The target is a bacterial DUF2283 domain-containing protein, possibly a single domain of it. Its binding site is a largely hydrophobic surface of β-strands bordered by loops.

Target sequence: MAALKIYFDAEAKTLTVWFDNPENEFIAEETGQEVILIKDKDGKVIGFERLHYEMASIDDLTIEAVAI

Starting minibinder, 94 residues: SSALSYRENFVIGLLIALYGPGGAISVDANGRIRVDREAFRRAMRAIIDDEDDRADFDEAFAEAVADEPDGEISLEIAAQALEAFEERRARRRQ

Folding the sequences together gives this model.
Amino acid sequence: MAALKIYFDAEAKTLTVWFDNPENEFIAEETGQEVILIKDKDGKVIGFERLHYEMASIDDLTIEAVAI
Amino acid sequence: SSALSYRENFVIGLLIALYGPGGAISVDANGRIRVDREAFRRAMRAIIDDEDDRADFDEAFAEAVADEPDGEISLEIAAQALEAFEERRARRRQ
Repeated sequence: MAALKIYFDAEAKTLTVWFDNPENEFIAEETGQEVILIKDKDGKVIGFERLHYEMASIDDLTIEAVAI
Repeated sequence: SSALSYRENFVIGLLIALYGPGGAISVDANGRIRVDREAFRRAMRAIIDDEDDRADFDEAFAEAVADEPDGEISLEIAAQALEAFEERRARRRQ
């Protein structure tokens, strides 16, 4: 899967970006910048999770469709 | 339009995670993805913990943007910087 997927969890205040199948997650490593590297079993990064992300509402988010 | 490479997705994902969906990435009039070059540099350095690896990135980045304007670079140039960083790091660690 080559498409980027963005998930926002308003209760947890996390923004997660995936660019591979989330079912492949093996380990999550914190970087010290409140960004977690999500890696598969081969150590390849397949996503990022930003902690303490604040978004007031989905209506404040500007979404541009990227037709590739 | 072809699918983005792994490295292109890595760059986009990293910048979205650190700066939000529109913070360091824009789309130009031709539909091409543009990247704030300083934001990209800072983001990469923020997730690299080893000083020697960070120096490898600094050199790879400097080469990749040597002929580019200040401000924004193409996604392809950012991905090339990442590739060059990986190559430099691999050579040093052998």

The binder's first helix lies across target Val17, Phe19, Val45 and Phe48, while its second reaches target Thr31 and Gln33. Every structure and every verdict on binding here comes from computation, not measurement. Each variant changes the binder, starting from the baseline, the best design so far.

## Variant 1: positions 9, 13, 18, 80

The first changes are p.Asn9Arg, p.Gly13Ala, p.Leu18Ala and p.Gln80Arg. In helix 1, Asn9 contacts target Ala2 and Phe19, Gly13 grazes the strands, and Leu18 rests on target Val35. Gln80 makes no lasting contact.

Predicted binding is much weaker, with no reliable bound structure. Shortening Leu18 may remove useful hydrophobic packing, though no change is isolated.

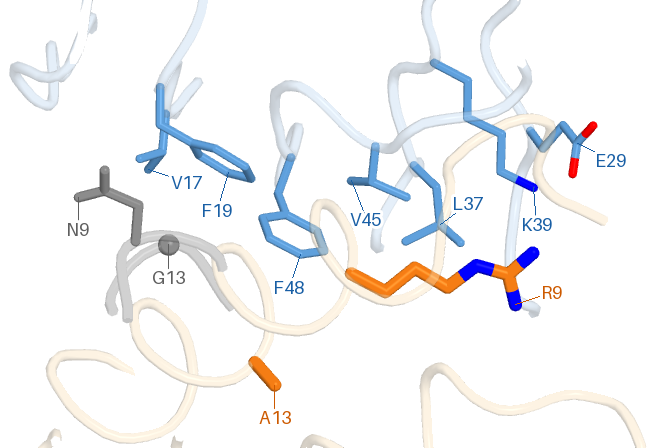
Changes p.Asn9Arg and p.Gly13Ala overlaid on the baseline pose, with old side chains gray, new ones orange, and target residues including Val17, Phe19 and Phe48 blue. These views use one predicted model apiece and draw its polar contacts as dashes; the text follows the consensus of the predictions, so the two can differ.

## Variant 2: positions 9, 13, 18, 21

Here p.Asn9Val, p.Gly13Met and p.Leu18Asp revisit those helix positions, while p.Pro21Trp replaces a loop residue touching target Leu61.

The variant comes out far behind in the prediction and cannot be placed confidently. Aspartate may suit target Val35 poorly, and methionine may crowd the strands.

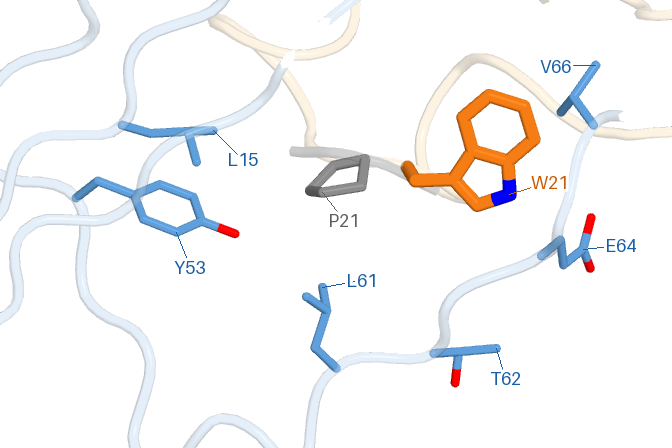
Change p.Pro21Trp overlaid on the baseline pose near target Tyr53, Leu61 and Thr62.

## Variant 3: positions 6, 14, 18, 46

This variant combines p.Tyr6Phe, p.Leu14Phe, p.Leu18Phe and p.Ala46Gln. Tyr6 hydrogen-bonds to the target's Val45 backbone; Leu14, Leu18 and Ala46 touch target Phe48, Val35 and Gln33, respectively.

The set is predicted to be severely damaging, leaving the pose uncertain. Phenylalanine lacks tyrosine's hydrogen-bonding hydroxyl, and rigid rings may fit the leucine sites badly.

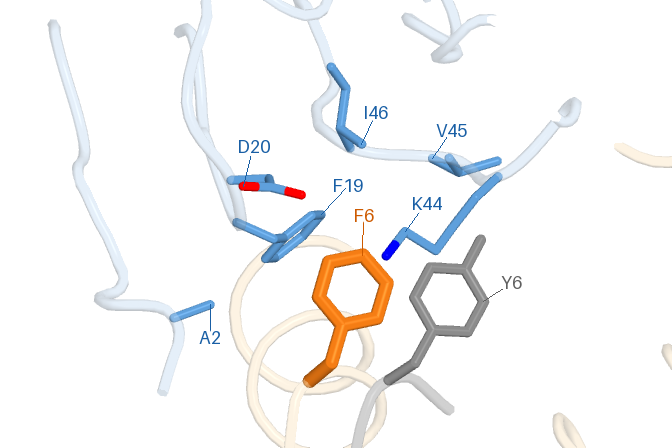
Change p.Tyr6Phe near target Phe19, Lys44 and Val45.

## Variant 4: positions 3, 9, 10, 17

Next come p.Ala3Trp, p.Asn9Val, p.Phe10Ser and p.Ala17Tyr. Ala3 and Asn9 lie by target Ala2, Phe10 nestles among target Phe19, Val45 and Phe48, and Ala17 also meets that Phe48.

Predicted binding is far weaker, without a dependable pose. Serine probably leaves the aromatic patch uncovered, while tyrosine may be too large at 17.

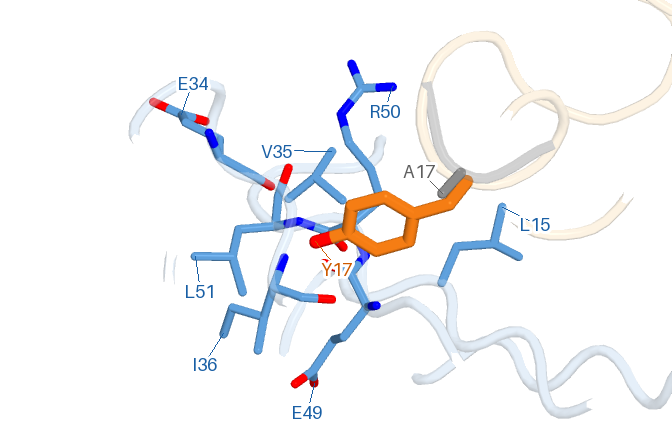
Change p.Ala17Tyr overlaid on the baseline pose near target Val35, Glu49 and Arg50.

## Variant 5: positions 6, 9, 13, 49

Three methionines, p.Tyr6Met, p.Asn9Met and p.Gly13Met, accompany p.Asp49Tyr. Tyr6 and Asn9 both hydrogen-bond to the target backbone; loop residue Asp49 has no regular partner.

This design falls well behind in the prediction, and its placement is unresolved. Losing those polar side chains, or adding bulk at 13, could explain it.

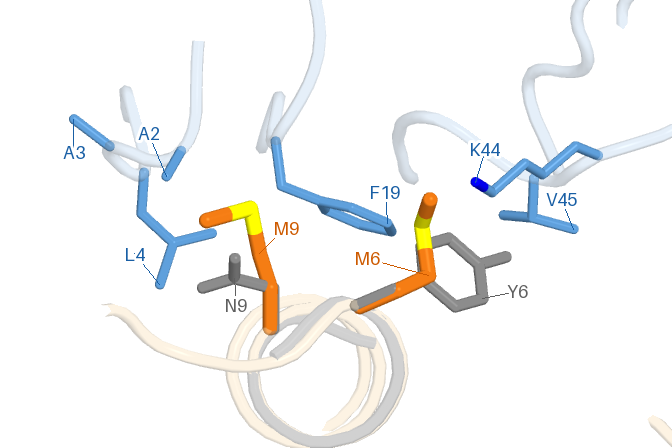
Changes p.Tyr6Met and p.Asn9Met overlaid on the baseline pose near target Ala2, Phe19 and Val45.

## Variant 6: positions 12, 13, 14, 20

The changes are p.Ile12Asp, p.Gly13Ile, p.Leu14Val and p.Gly20Leu. Ile12 leans on target Leu4 and Leu14 on target Phe48, while both glycines only skim the surface.

Together they are predicted to be very damaging, and no trustworthy complex emerges. Burying aspartate is costly, and β-branched residues at 13 and 14 may disturb the helix's fit.

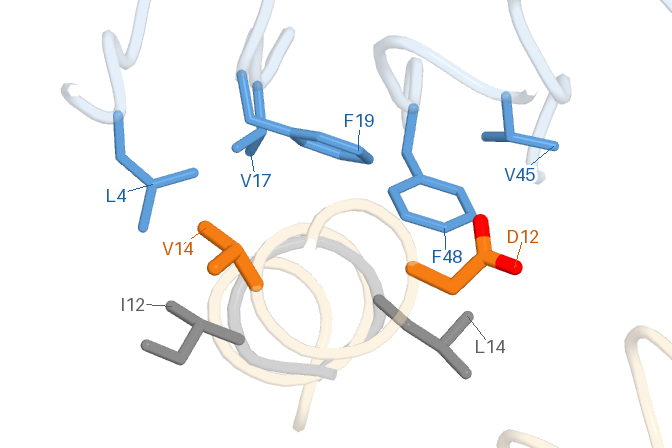
Changes p.Ile12Asp and p.Leu14Val overlaid on the baseline pose near target Leu4 and Phe48.

## Variant 7: position 18

A lone change, p.Leu18Met, replaces the leucine that touches target Val35 and hydrogen-bonds through its backbone to target Arg50.

Predicted binding is stronger, and this becomes the baseline. Met18 keeps both interactions and reaches target Gln33, while binder Ala17 gains contact with target Val35. The flexible, unbranched side chain probably settles more easily against this edge of the site.

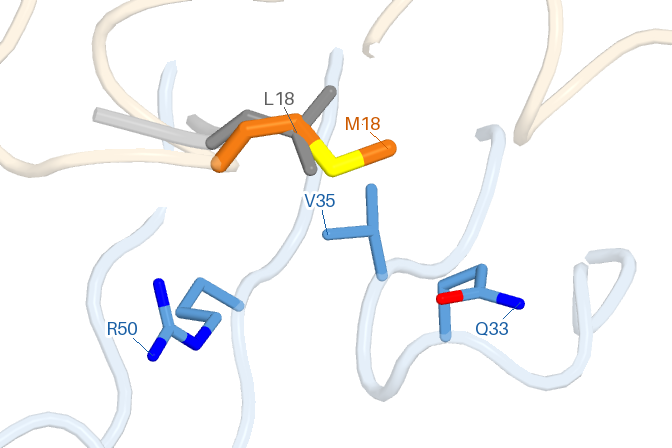
Change p.Leu18Met with target Gln33, Val35 and Arg50.

## Variant 8: positions 6, 10, 14, 32

With Met18 in place come p.Tyr6Leu, p.Phe10Ile, p.Leu14Tyr and p.Arg32Tyr. The first three positions cover the patch around target Phe19 and Phe48; Arg32 has no persistent contact.

The prediction puts this variant far behind, with no secure pose. Aliphatic replacements at 6 and 10 may cover the patch less well than rings do.

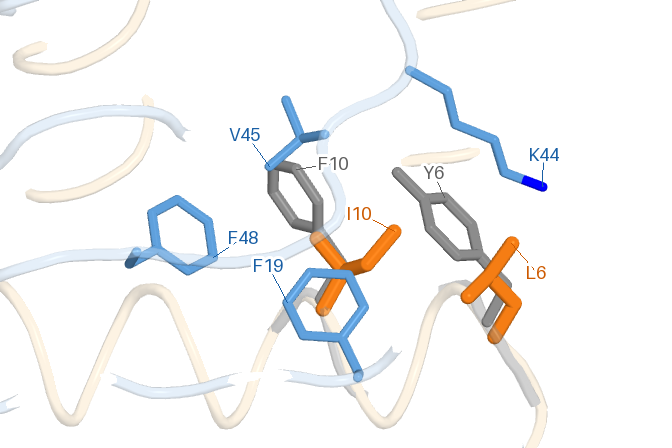
Changes p.Tyr6Leu and p.Phe10Ile overlaid on the baseline pose near target Phe19, Val45 and Phe48.

## Variant 9: positions 9, 10, 13, 17

Helix 1 receives p.Asn9Arg, p.Phe10Tyr, p.Gly13Ala and p.Ala17Val. Asn9 and Phe10 share target Phe19, Gly13 hardly reaches the surface, and Ala17 contacts target Val35 and Phe48.

The combination is predicted to be advantageous, and all four changes join the baseline. Arg9 lies against target Leu4 and Phe19, hydrogen-bonding to the latter's backbone instead of Ala2's. Tyr10 keeps its predecessor's partners. Ala13 meets target Val17, Phe19 and Phe48, and binder Val17 spans target Val17, Phe48, Glu49 and Arg50.

Elsewhere, Met18 loses target Val35, Ile47 trades target Thr31 for Val35, and Asp49 bonds to the target's Gly32 backbone. Modest growth at 13 and 17 plausibly fills gaps, but no single change can be credited. Since Arg9 and Ala13 also appear in variant 1, suspicion there falls more heavily on p.Leu18Ala.

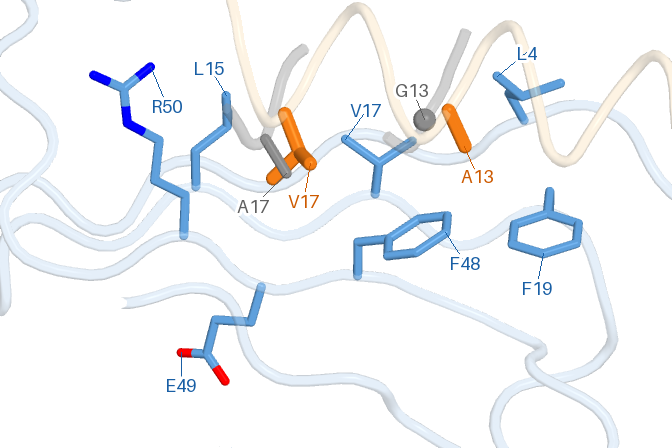
Changes p.Ala17Val and p.Gly13Ala with target Val17, Phe19, Phe48 and Arg50.

## Variant 10: positions 9, 10, 16, 26

This set is p.Arg9Ile, p.Tyr10Phe, p.Ile16Val and p.Ser26His. Arg9 and Tyr10 engage target Phe19, Ile16 covers target Ile6 and Val17, and Ser26 brushes target Glu64.

Binding is predicted to be much weaker, and the pose is unreliable. Phe10 serves in earlier baselines, so losing arginine's hydrogen bond or shortening Ile16 seems a likelier cause.

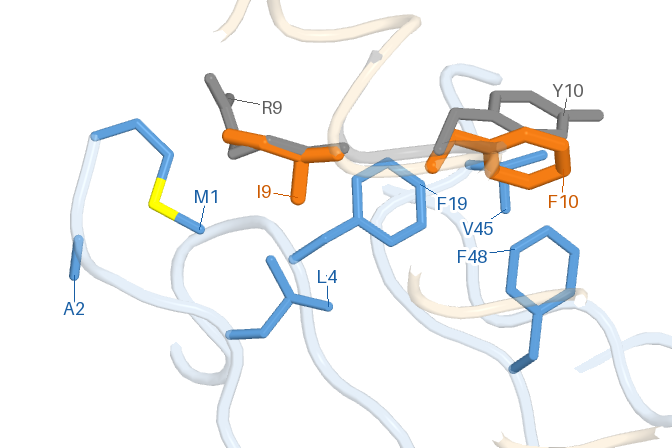
Changes p.Arg9Ile and p.Tyr10Phe overlaid on the baseline pose near target Leu4, Phe19 and Phe48.

## Variant 11: positions 9, 17, 46, 49

Now p.Arg9Lys and p.Val17Ile join p.Ala46Leu and p.Asp49Tyr. Arg9 and Asp49 bond to the target backbone, binder Val17 sits against the strands, and Ala46 touches target Gln33.

The result is far behind in the prediction, without a credible placement. Extra bulk at 17, 46 or 49 may prevent a close approach.

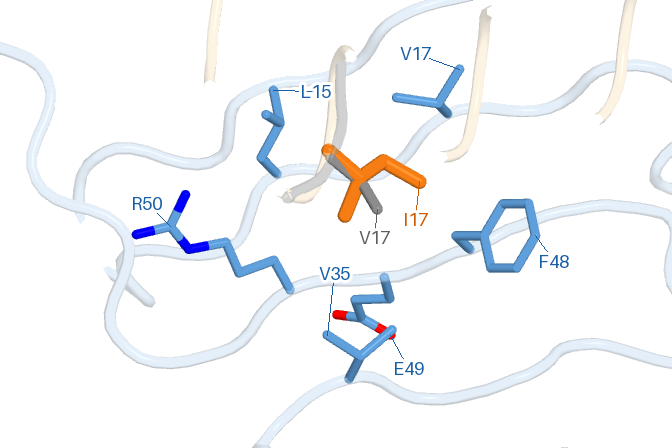
Change p.Val17Ile overlaid on the baseline pose near target Leu15, Val35 and Phe48.

## Variant 12: positions 13, 14, 18, 47

The variant carries p.Ala13Leu, p.Leu14Tyr, p.Met18Tyr and p.Ile47Leu. Ala13 and Leu14 share target Phe48, Met18's backbone bonds to target Arg50, and Ile47 contacts target Val35 and Leu37.

These changes are predicted to be highly damaging, and new contacts cannot be assigned. Three larger side chains may lift helix 1 off the strands.

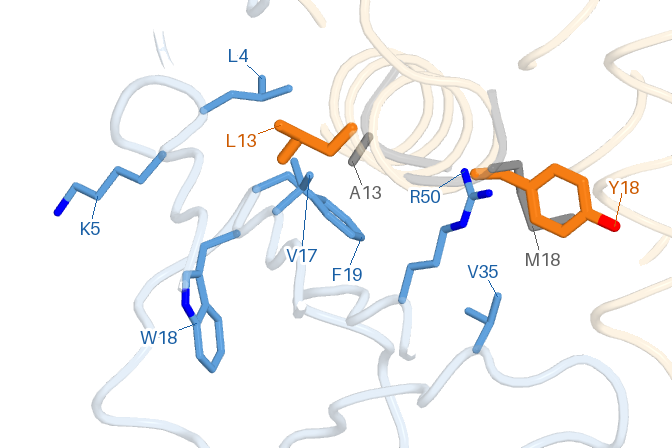
Changes p.Ala13Leu and p.Met18Tyr overlaid on the baseline pose near target Val17, Phe19 and Val35.

## Variant 13: position 3

In the N-terminal loop, p.Ala3Pro replaces a residue with no consistent target contact.

Proline is predicted to be tolerated, leaving the outcome about level, and is not carried forward. It only grazes target Ile68, probably too lightly to matter.

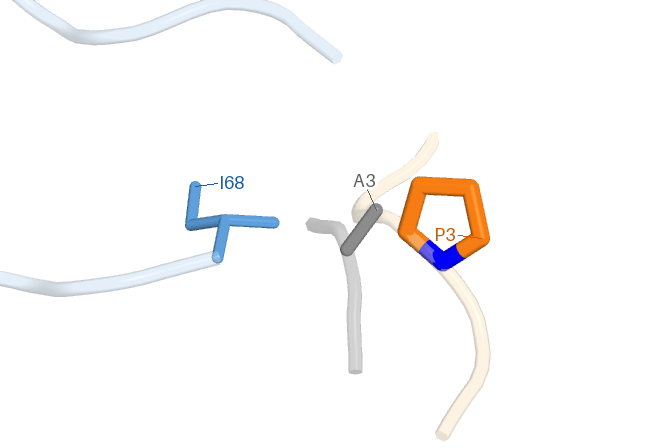
Change p.Ala3Pro beside target Ile68.

## Variant 14: positions 18, 27, 51, 83

The reversal p.Met18Leu comes with p.Val27Arg, p.Glu51Pro and p.Glu83Lys. Met18 has its backbone bond to target Arg50, Val27 skims target Glu64 and Ala65, and neither glutamate steadily touches the target.

Predicted binding is far weaker, with no convincing pose. The old contacts do not explain this; proline in helix 3 or arginine in strand 1 might disrupt the binder's own fold.

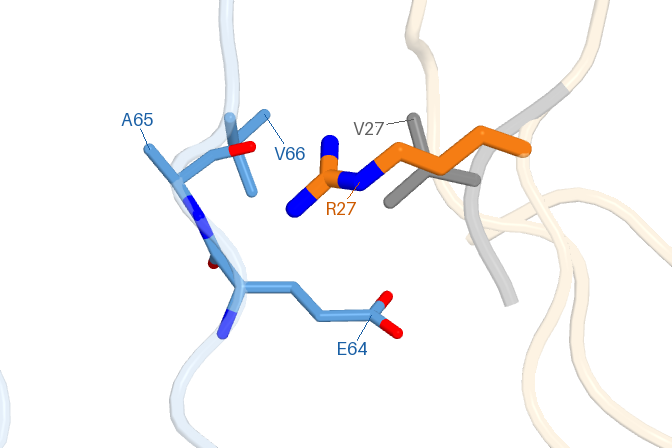
Change p.Val27Arg overlaid on the baseline pose near target Glu64, Ala65 and Val66.

## Variant 15: positions 2, 7, 33, 49

Here the changes are p.Ser2Pro, p.Arg7His, p.Ile33Lys and p.Asp49Ser. Only Asp49 has a stable contact, its bond to the target's Gly32 backbone.

The variant comes out ahead in the prediction and becomes the baseline. Pro2 and His7 make no lasting contact, Lys33 lightly meets target Glu64 and Val66, and Ser49 gives up the bond and brushes target Thr31. Lysine might benefit from the glutamate's opposite charge, but the contacts leave the gain largely unexplained.

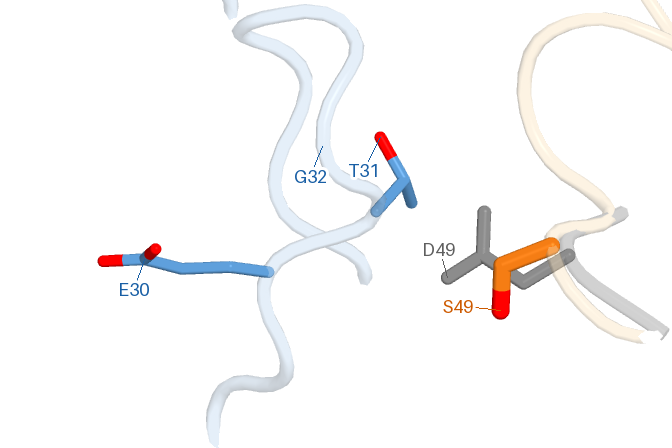
Change p.Asp49Ser with target Glu30, Thr31 and Gly32.

## Variant 16: positions 4, 9, 16, 47

This variant combines p.Leu4Phe, p.Arg9Lys, p.Ile16Phe and p.Ile47Thr. Binder Leu4 touches target Val66, Arg9 bonds to target Phe19, and both isoleucines rest on the target's strands.

Predicted binding is about unchanged, so the baseline stays. Phe4 and Lys9 reach target Ile68, and Phe16 adds target Leu4, which Ile12 loses. Lys9 lacks the hydrogen bond, and Thr47 keeps only target Leu37, while Met18 regains target Val35. Gains and losses may cancel.

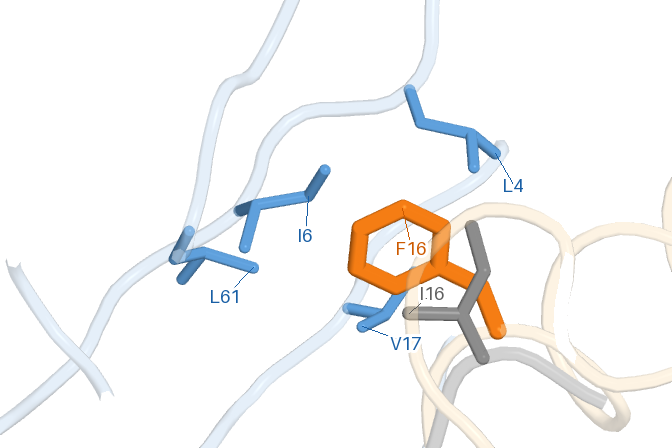
Change p.Ile16Phe with target Leu4, Ile6, Val17 and Leu61.

## What the target wants

The best design is variant 15, which also carries the changes from variants 7 and 9. Its interface is confidently modelled, and its predicted binding is much stronger than the starting design's.

Final sequence: SPALSYHERYVIALLIVMYGPGGAISVDANGRKRVDREAFRRAMRAIISDEDDRADFDEAFAEAVADEPDGEISLEIAAQALEAFEERRARRRQ

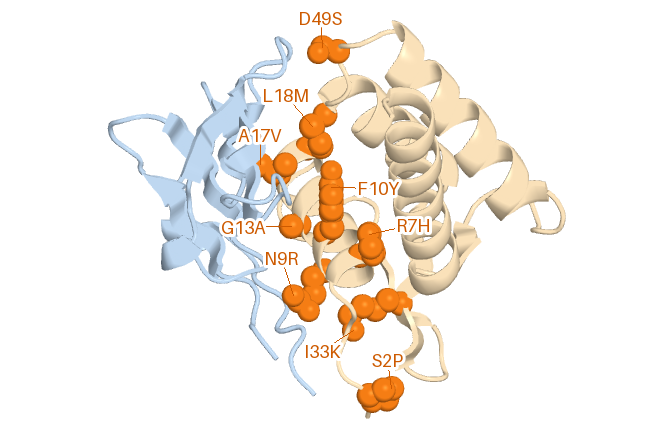
The final complex, with the target pale blue, the binder pale orange, and side chains that differ from the start as orange spheres.

The predictions favor a helix fitted closely to the hydrophobic surface around target Val17, Phe19 and Phe48. On the binder, that means aromatic rings at 6 and 10, alanine at 13, valine at 17, and hydrophobic side chains at 12, 14 and 16, with Pro21 and Ile47 covering the flanks. Tyr6 and Arg9 hydrogen-bond to the target backbone, while the binder backbone at 17 and 18 engages target Arg50. Methionine at 18 is the only improvement demonstrated alone, so the other preferences are inferences from groups of changes.

The predictions disfavor combinations that put large residues at 13, anything bigger than valine at 17, rings at 14 or 18, or aspartate at 12 or 18, and those that strip the rings from 6 or 10.